Designing a two-helix minibinder against the DjlA N-terminal domain

The target is the co-chaperone DjlA N-terminal domain-containing protein, from Archaea, and the binder is a minibinder of 78 residues.

Target sequence: MLHDIIHDMEPDERFRYAQLLGHLASVDNNISRVEMAFYEQRLGATLLAPERREQLRAQLNQTLNLDTHLAKMKPRSIKMALRDICLMTMADREIDDSERAVLHKVAQAAGLSASHVDNLLKWTIKGFHWMQEGYDALDIYPGLS

Starting binder, the first parent: WRKKIIRIFLFWLLWEHKNIIRYVRRLLDEADDEDDDDDGGSGGRSRRRRRYLRELLRELERDFRLILRLAEEVLRED

Computed backbone of the complex, before any changes:
Amino acid sequence: MLHDIIHDMEPDERFRYAQLLGHLASVDNNISRVEMAFYEQRLGATLLAPERREQLRAQLNQTLNLDTHLAKMKPRSIKMALRDICLMTMADREIDDSERAVLHKVAQAAGLSASHVDNLLKWTIKGFHWMQEGYDALDIYPGLS
Amino acid sequence: WRKKIIRIFLFWLLWEHKNIIRYVRRLLDEADDEDDDDDGGSGGRSRRRRRYLRELLRELERDFRLILRLAEEVLRED
Repeated sequence: MLHDIIHDMEPDERFRYAQLLGHLASVDNNISRVEMAFYEQRLGATLLAPERREQLRAQLNQTLNLDTHLAKMKPRSIKMALRDICLMTMADREIDDSERAVLHKVAQAAGLSASHVDNLLKWTIKGFHWMQEGYDALDIYPGLS
Repeated sequence: WRKKIIRIFLFWLLWEHKNIIRYVRRLLDEADDEDDDDDGGSGGRSRRRRRYLRELLRELERDFRLILRLAEEVLRED
């Protein structure tokens, strides 16, 4: 995975990043177990106070005005959320055209073109394949414990 | 193919979370080793920081167990 810049962000930037991540993860309906595991990991990575992390969890099923929210975010925070959404969704499922359109809108708010998004999605697929090929080459398989 | 990727992804999530826990533990150890005068007034910020870090660490350890449970459920069905 790309190195994480979340620790370079101010606490409010990290909070808004997490709000965006949660919104994009739940845009259809419920969050899958894989998506929830990823969201919880990213929430821990924010190092925000427990109260703020609980606030974020409470917002997962709430409506967020995407345009208004993006206008409050710095481009680096939007880019981190975009990276993480691509990783999360490509690990669990394929992205349809409506989801891709949302990613393009998010990217545009950070000054990125549709071609940057397409390259990011290709990058995530290559990254997953690269990791799998490494484990296959050594004939090992990672365990959770 | 997809199931192998999900397994690697979940392992990576757990490994990254362990790194976060180790980082916070290091911050807490550094705070304890910085033996500032704690005669009340000037030591109050240092004590609040240590309490915050301990609480944060406890929360991260609970989150790790949650993430592990979710990952185990996903992999058992597969």

Every structure here, and every statement that one design binds better or worse than another, comes from a computed prediction of the interface, not from a measurement.

The first candidate carries L13F, L60F and E73P. Predicted binding with these three substitutions worsens by a large margin, so the parent is unchanged. In the parent, L13 on helix 1 lies against the target's A37, F38 and Q41. On helix 2, L60 covers the target's G44, and E73 forms a salt bridge with the target's R33. The model cannot place the candidate reliably, so there are no new contacts to compare. Proline commonly disrupts a helix, which may contribute, but the substitutions are not separated.

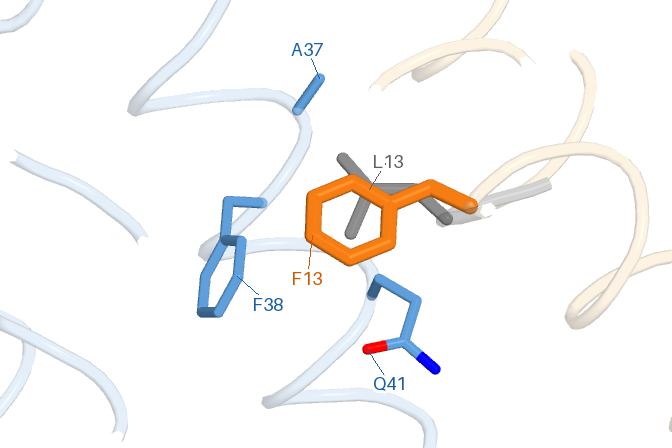
Close-up of L13F, with the old side chain in gray, the new one in orange and the target's A37, F38 and Q41 in blue. These views use one predicted model apiece and draw its polar contacts as dashes; the text goes by what most predictions agree on, which may be fewer bonds.

The next candidate combines L13Y, E72L and E73A. It is L13Y, E72L and E73A whose consequences for binding are reported here: predicted binding worsens, again by a large margin, and the parent stays. L13 has the same nonpolar and polar neighbors as before, E72 on helix 2 only grazes the target's L144, and E73 pairs with the target's R33. Once more the model gives no trustworthy placement. Alanine removes the charge that pairs with R33, a plausible cost, but the contacts cannot assign the loss to any one substitution.

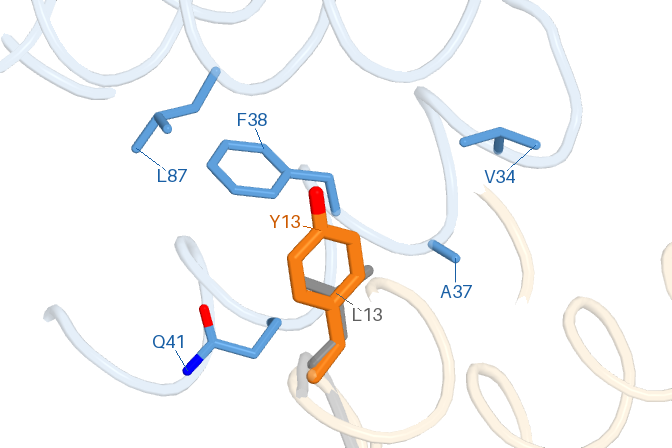
Close-up of L13Y, with the target's V34, A37, F38, Q41 and L87.

Another candidate carries H17Q, E59S and E72Q. What happens to binding with this set is that it is predicted to go up, and all three substitutions enter the parent. On helix 2, E59 touches the target's P50 and forms a salt bridge with its R53, but also sits near its E54, a like charge. S59 keeps the P50 contact and hydrogen-bonds to R53. Relief from the repulsion by E54 may help. Q17 on helix 1 and Q72 on helix 2 make only slight contacts, as their predecessors did, and their shares are unknown.

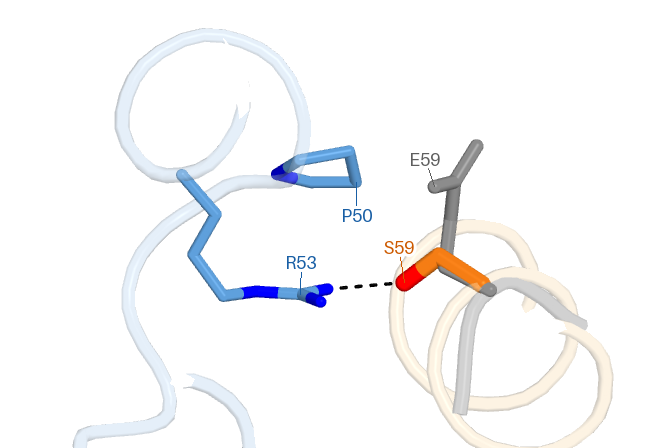
Close-up of E59S, with the target's P50 and R53.

Now a single substitution, W1S, in the loop that begins the binder. Predicted binding with W1S improves, and S1 joins the parent. W1 lies against the target's H129 and Q132, whereas S1 hydrogen-bonds to Q132. The neighboring R2 of the binder also gains contact with the target's R93. A small polar side chain probably suits this partly polar edge better than a broad aromatic one.

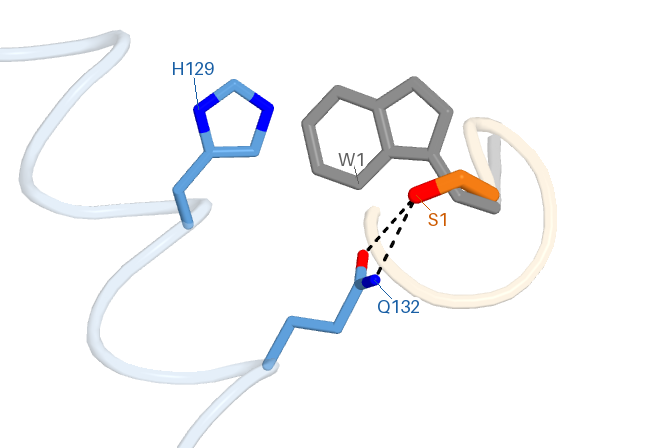
Close-up of W1S, with the target's H129 and Q132.

The next candidate tests L60A on helix 2. It is L60A whose consequences for binding are reported here: predicted binding worsens, and L60 is kept. The leucine rests on the target's G44; the alanine holds no lasting contact with the target, and the binder's S59 loses its touch on P50. The likely reason is the loss of nonpolar surface, since alanine is much smaller than leucine.

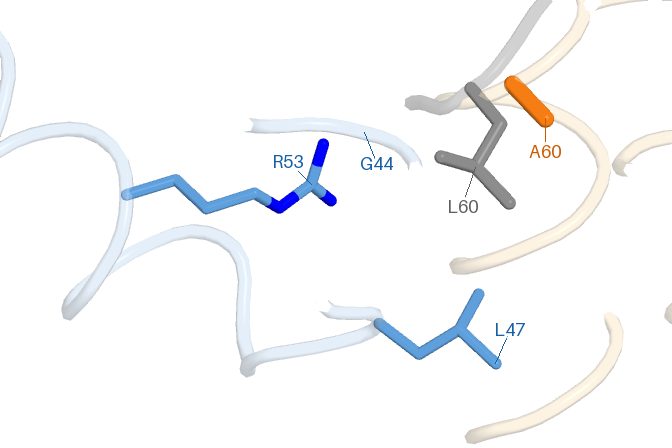
Close-up of L60A, with the target's G44, L47 and R53.

On helix 1, a candidate carries L10W. What happens to binding with L10W is that it is predicted to go down sharply, and the parent keeps L10. The leucine makes only marginal contact with the target's A37 and L144. W10 presses on V34 and A37, and the binder's I8 and W12 gain contact with F128. Against this, the binder's R2 and I6 lose D92, and L14 loses L144. Tryptophan's bulk is probably too much here, costing contacts elsewhere.

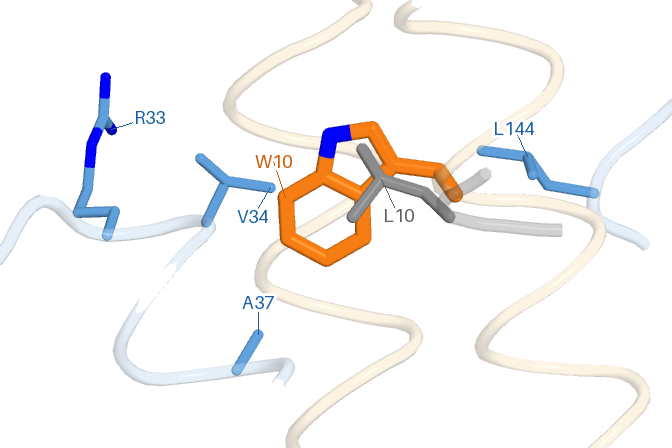
Close-up of L10W, with the target's R33, V34, A37 and L144.

The next candidate combines R7M, F9L and E73I. Predicted binding with these substitutions holds at about the parent's level, and none is carried forward. On helix 1, R7 hydrogen-bonds to the backbone of the target's P142, while M7 instead touches Y141. F9 reaches V34, F38, A91 and F128; L9 keeps only F38, though the binder's I5 picks up A91. On helix 2, I73 gives up the salt bridge with R33 but still lies against it. The new nonpolar contacts may offset the polar ones lost.

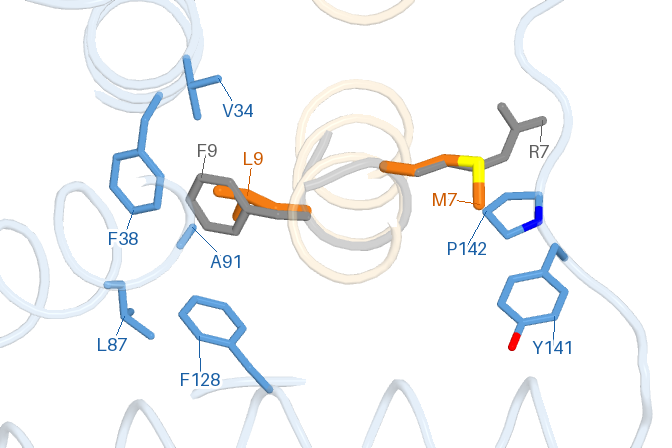
Close-up of R7M and F9L, with the target's V34, F38, L87, A91, F128, Y141 and P142.

A further candidate carries E16D, D63S and I67F. It is E16D, D63S and I67F whose consequences for binding are reported here: predicted binding worsens greatly, and the parent is retained. D16 on helix 1 keeps the contact with the target's Q41. On helix 2, D63 forms salt bridges with R53 and R57, despite the like charge of E40 nearby; S63 has only a hydrogen bond to R57. F67 trades E40 and Q41 for A37. Losing a negative charge between two arginines is a likely cost, though the substitutions were made together.

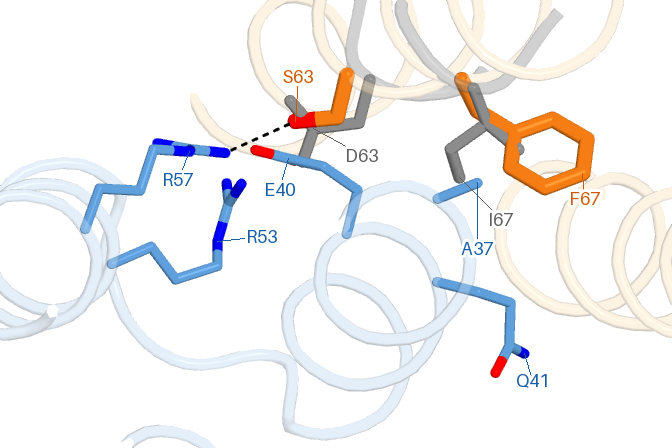
Close-up of D63S and I67F, with the target's A37, E40, Q41, R53 and R57.

The next candidate has R7H, Y23W and L70A. What happens to binding with this combination is that it is predicted to go down, so the parent stands. H7 loses the hydrogen bond to the backbone of P142 and lies against Y141. W23, on helix 1, keeps the target's L47 and adds its H7. On helix 2, L70 covers R33, M36 and A37, but A70 keeps no stable contact, and the binder's L66 loses E40. The smaller nonpolar surface at position 70 may explain much of the drop, although R7H and Y23W are not ruled out.

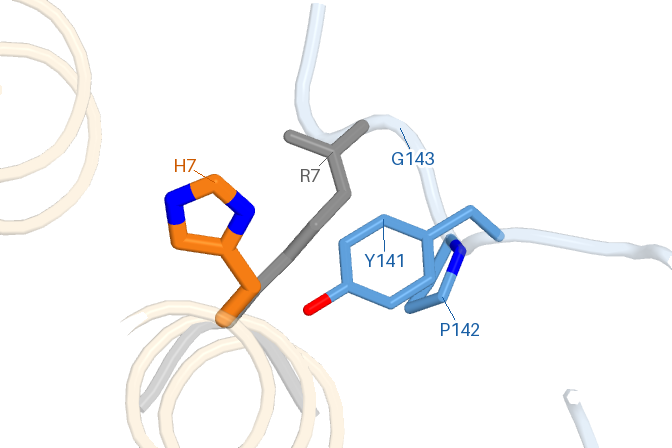
Close-up of R7H, with the target's Y141, P142 and G143.

On helix 1, a candidate combines R2E, L14F and E16F. Predicted binding with these substitutions worsens by a large margin, and the parent does not change. R2 hydrogen-bonds to the backbone of the target's M90 and lies against D92 and R93; E2 keeps no stable contact. F14 still meets L144, and F16 still meets Q41. Placing a negative charge near the target's D92 and E94 is probably unfavorable, but the bundle does not prove that R2E alone is to blame.

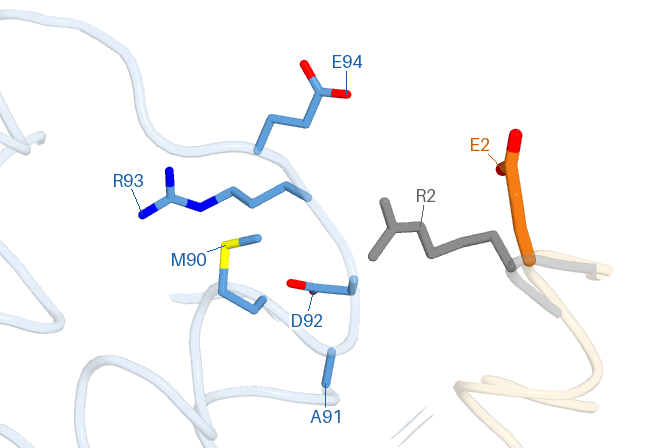
Close-up of R2E, with the target's M90, A91, D92, R93 and E94.

Another candidate carries I20Y, S59Q and V74M. It is I20Y, S59Q and V74M whose consequences for binding are reported here: predicted binding worsens, again greatly, and nothing is adopted. On helix 1, I20 touches G44 and A45; Y20 keeps A45, adds H7 and hydrogen-bonds to the target's D4. On helix 2, Q59 reaches R53 but leaves P50, and M74 loses V74's contacts with R33 and V34. Contacts of the binder's R2, K4 and I6 also weaken. The larger side chains may fit poorly, but which one matters most is unresolved.

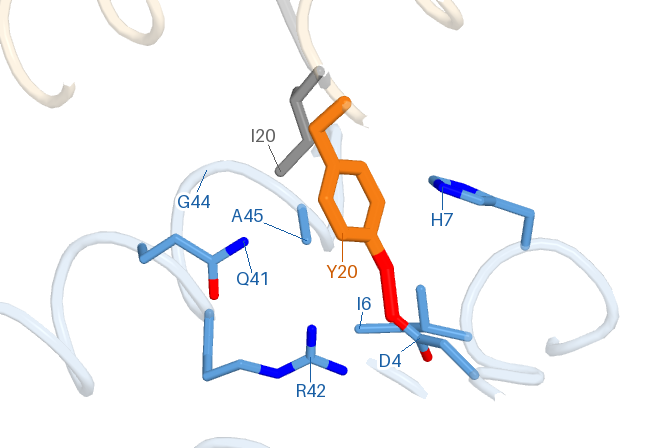
Close-up of I20Y, with the target's D4, I6, H7, Q41, R42, G44 and A45.

The next candidate combines F9A, D63E and E73D. What happens to binding with these three is that it is predicted to stay put, and the parent is kept. A9 retains F38 but loses V34, A91 and F128. E63 preserves the salt bridges with R53 and R57, along with the nearby like charge of E40. D73 still touches R33 without the salt bridge. Keeping the negative charge at position 63 may help the candidate hold its level; the contacts do not explain why the loss at position 9 costs so little.

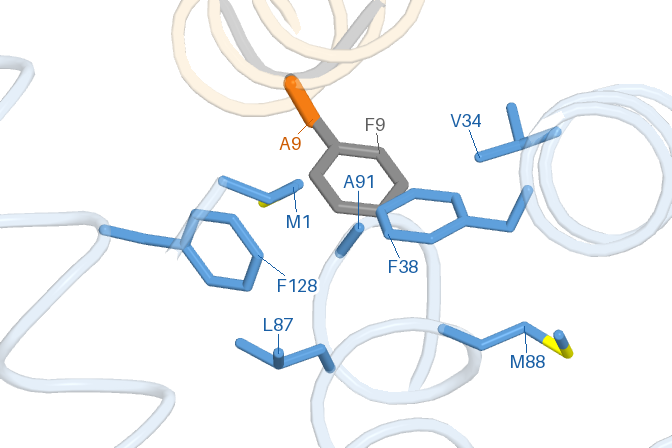
Close-up of F9A, with the target's M1, V34, F38, L87, M88, A91 and F128.

A single substitution follows on helix 1, I8A. Predicted binding with I8A holds at about the same level, and I8 remains in the parent. Isoleucine touches the target's M131, Q132 and Y135; alanine keeps M131 and Y135. The binder's F11 gains Y135 and W12 gains L2, while K4 loses Y141. These gains may compensate for the smaller side chain.

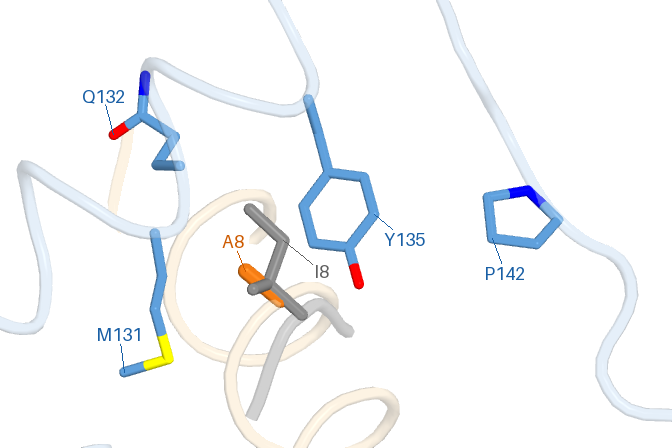
Close-up of I8A, with the target's M131, Q132, Y135 and P142.

Near the end of helix 2, a candidate carries L75F. It is L75F whose consequences for binding are reported here: predicted binding holds, with little difference from the parent, which keeps L75. Both side chains rest against the target's L144. Elsewhere, the binder's L10 gains V34 and F11 loses P142. Either nonpolar side chain appears to serve at this position.

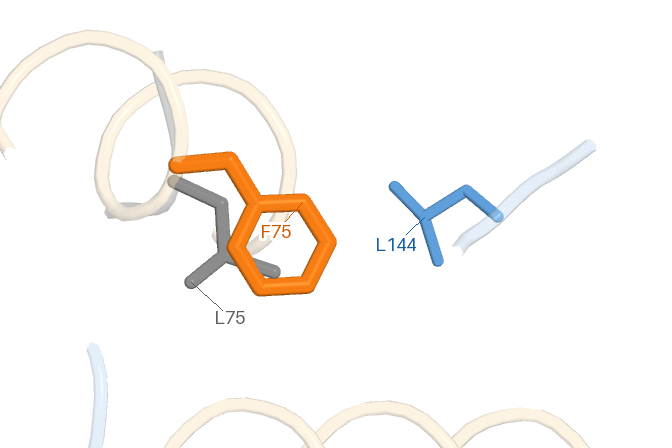
Close-up of L75F, with the target's L144.

The next candidate has E16I, L66F and E73R. What happens to binding with this set is that it is predicted to stay put, and none of the three is carried forward. I16 keeps Q41 and adds the target's M1. F66, on helix 2, keeps E40. R73 still touches R33, now as a like charge. The added nonpolar contact at M1 may balance that repulsion.

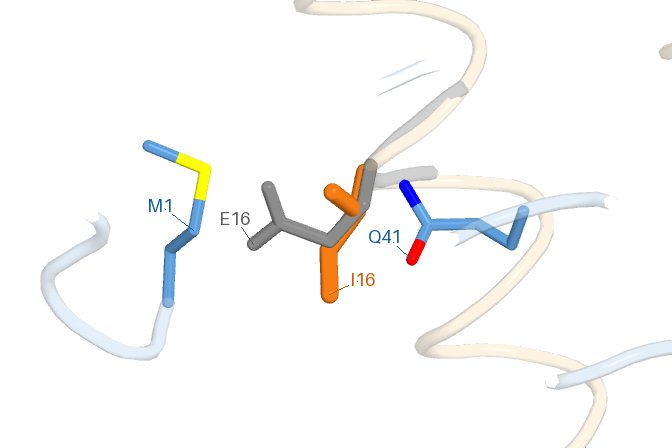
Close-up of E16I, with the target's M1 and Q41.

At position 66 alone, a candidate carries L66I. Predicted binding with L66I holds at about the parent's level, and L66 stays. Leucine and isoleucine both lie against the target's E40. They are similar in size and equally nonpolar, which probably explains the small effect.

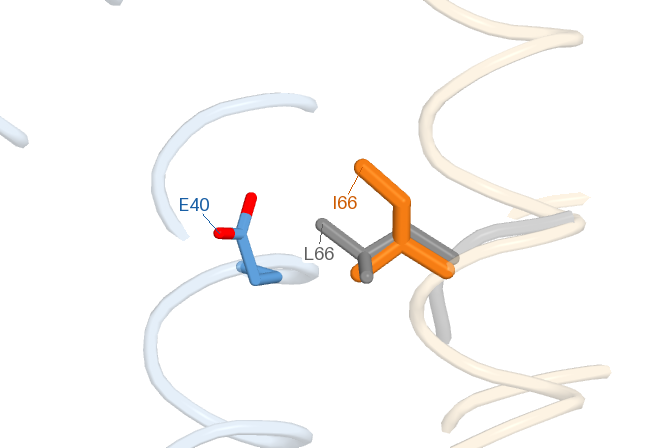
Close-up of L66I, with the target's E40.

Another candidate combines W12N, L13T and L66Y. It is W12N, L13T and L66Y whose consequences for binding are reported here: predicted binding improves, and all three substitutions enter the parent. On helix 1, W12 covers the target's M1, while N12 makes only faint contact with M131. T13 keeps Q41 but gives up A37 and F38. Y66 keeps E40 and adds M36. The binder's R7 gains a hydrogen bond to Y141 and contact with P142, L10 gains V34, and I20 loses G44. Tyrosine's larger surface may help at position 66, but the gain belongs to the set.

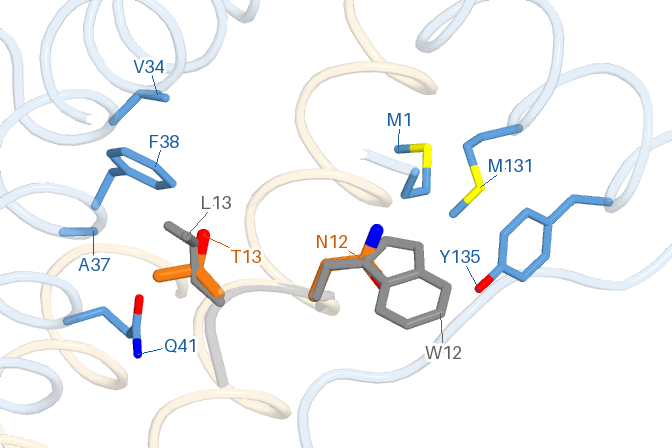
Close-up of W12N and L13T, with the target's M1, V34, A37, F38, Q41, M131 and Y135.

This parent is the best design overall, predicted to bind far better than the starting one. It differs by W1S, W12N, L13T, H17Q, E59S, L66Y and E72Q.

Final binder: SRKKIIRIFLFNTLWEQKNIIRYVRRLLDEADDEDDDDDGGSGGRSRRRRRYLRELLRSLERDFRYILRLAQEVLRED

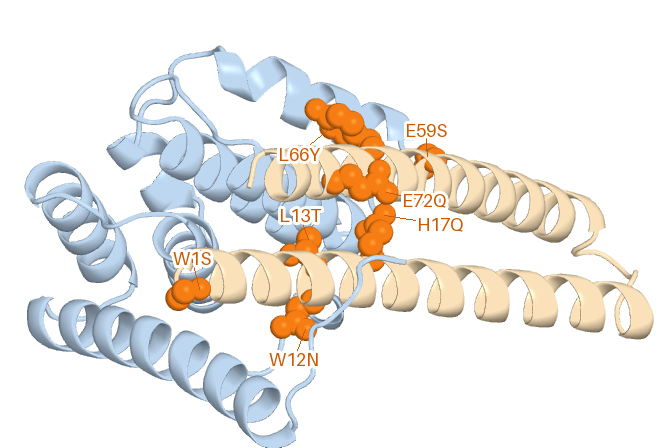
The whole final complex, with the target in pale blue, the binder in pale orange and the side chains that differ from the start shown as orange spheres.

For this target, the predictions favor a binder whose helix 2 keeps leucine at position 60, over G44, and probably at position 70, over R33, M36 and A37. They favor a negative charge at position 63, where aspartate and glutamate both reach R53 and R57, and a small polar residue at position 59, beside P50 and R53. Position 66 accepts several nonpolar side chains against E40, and tyrosine there belongs to the best design. On helix 1, arginine at position 2 suits the acidic D92 and E94, and glutamate is best avoided. Serine is favored over tryptophan at position 1, beside Q132, and tryptophan should be avoided at position 10. Threonine at position 13 appears in the best design, whereas phenylalanine and tyrosine appear there only in candidates that fare badly, always with other changes. Positions 8 and 75 tolerate the single changes tried, and positions 9 and 73 tolerate several within sets. A lost contact is therefore a reason for caution, not a verdict.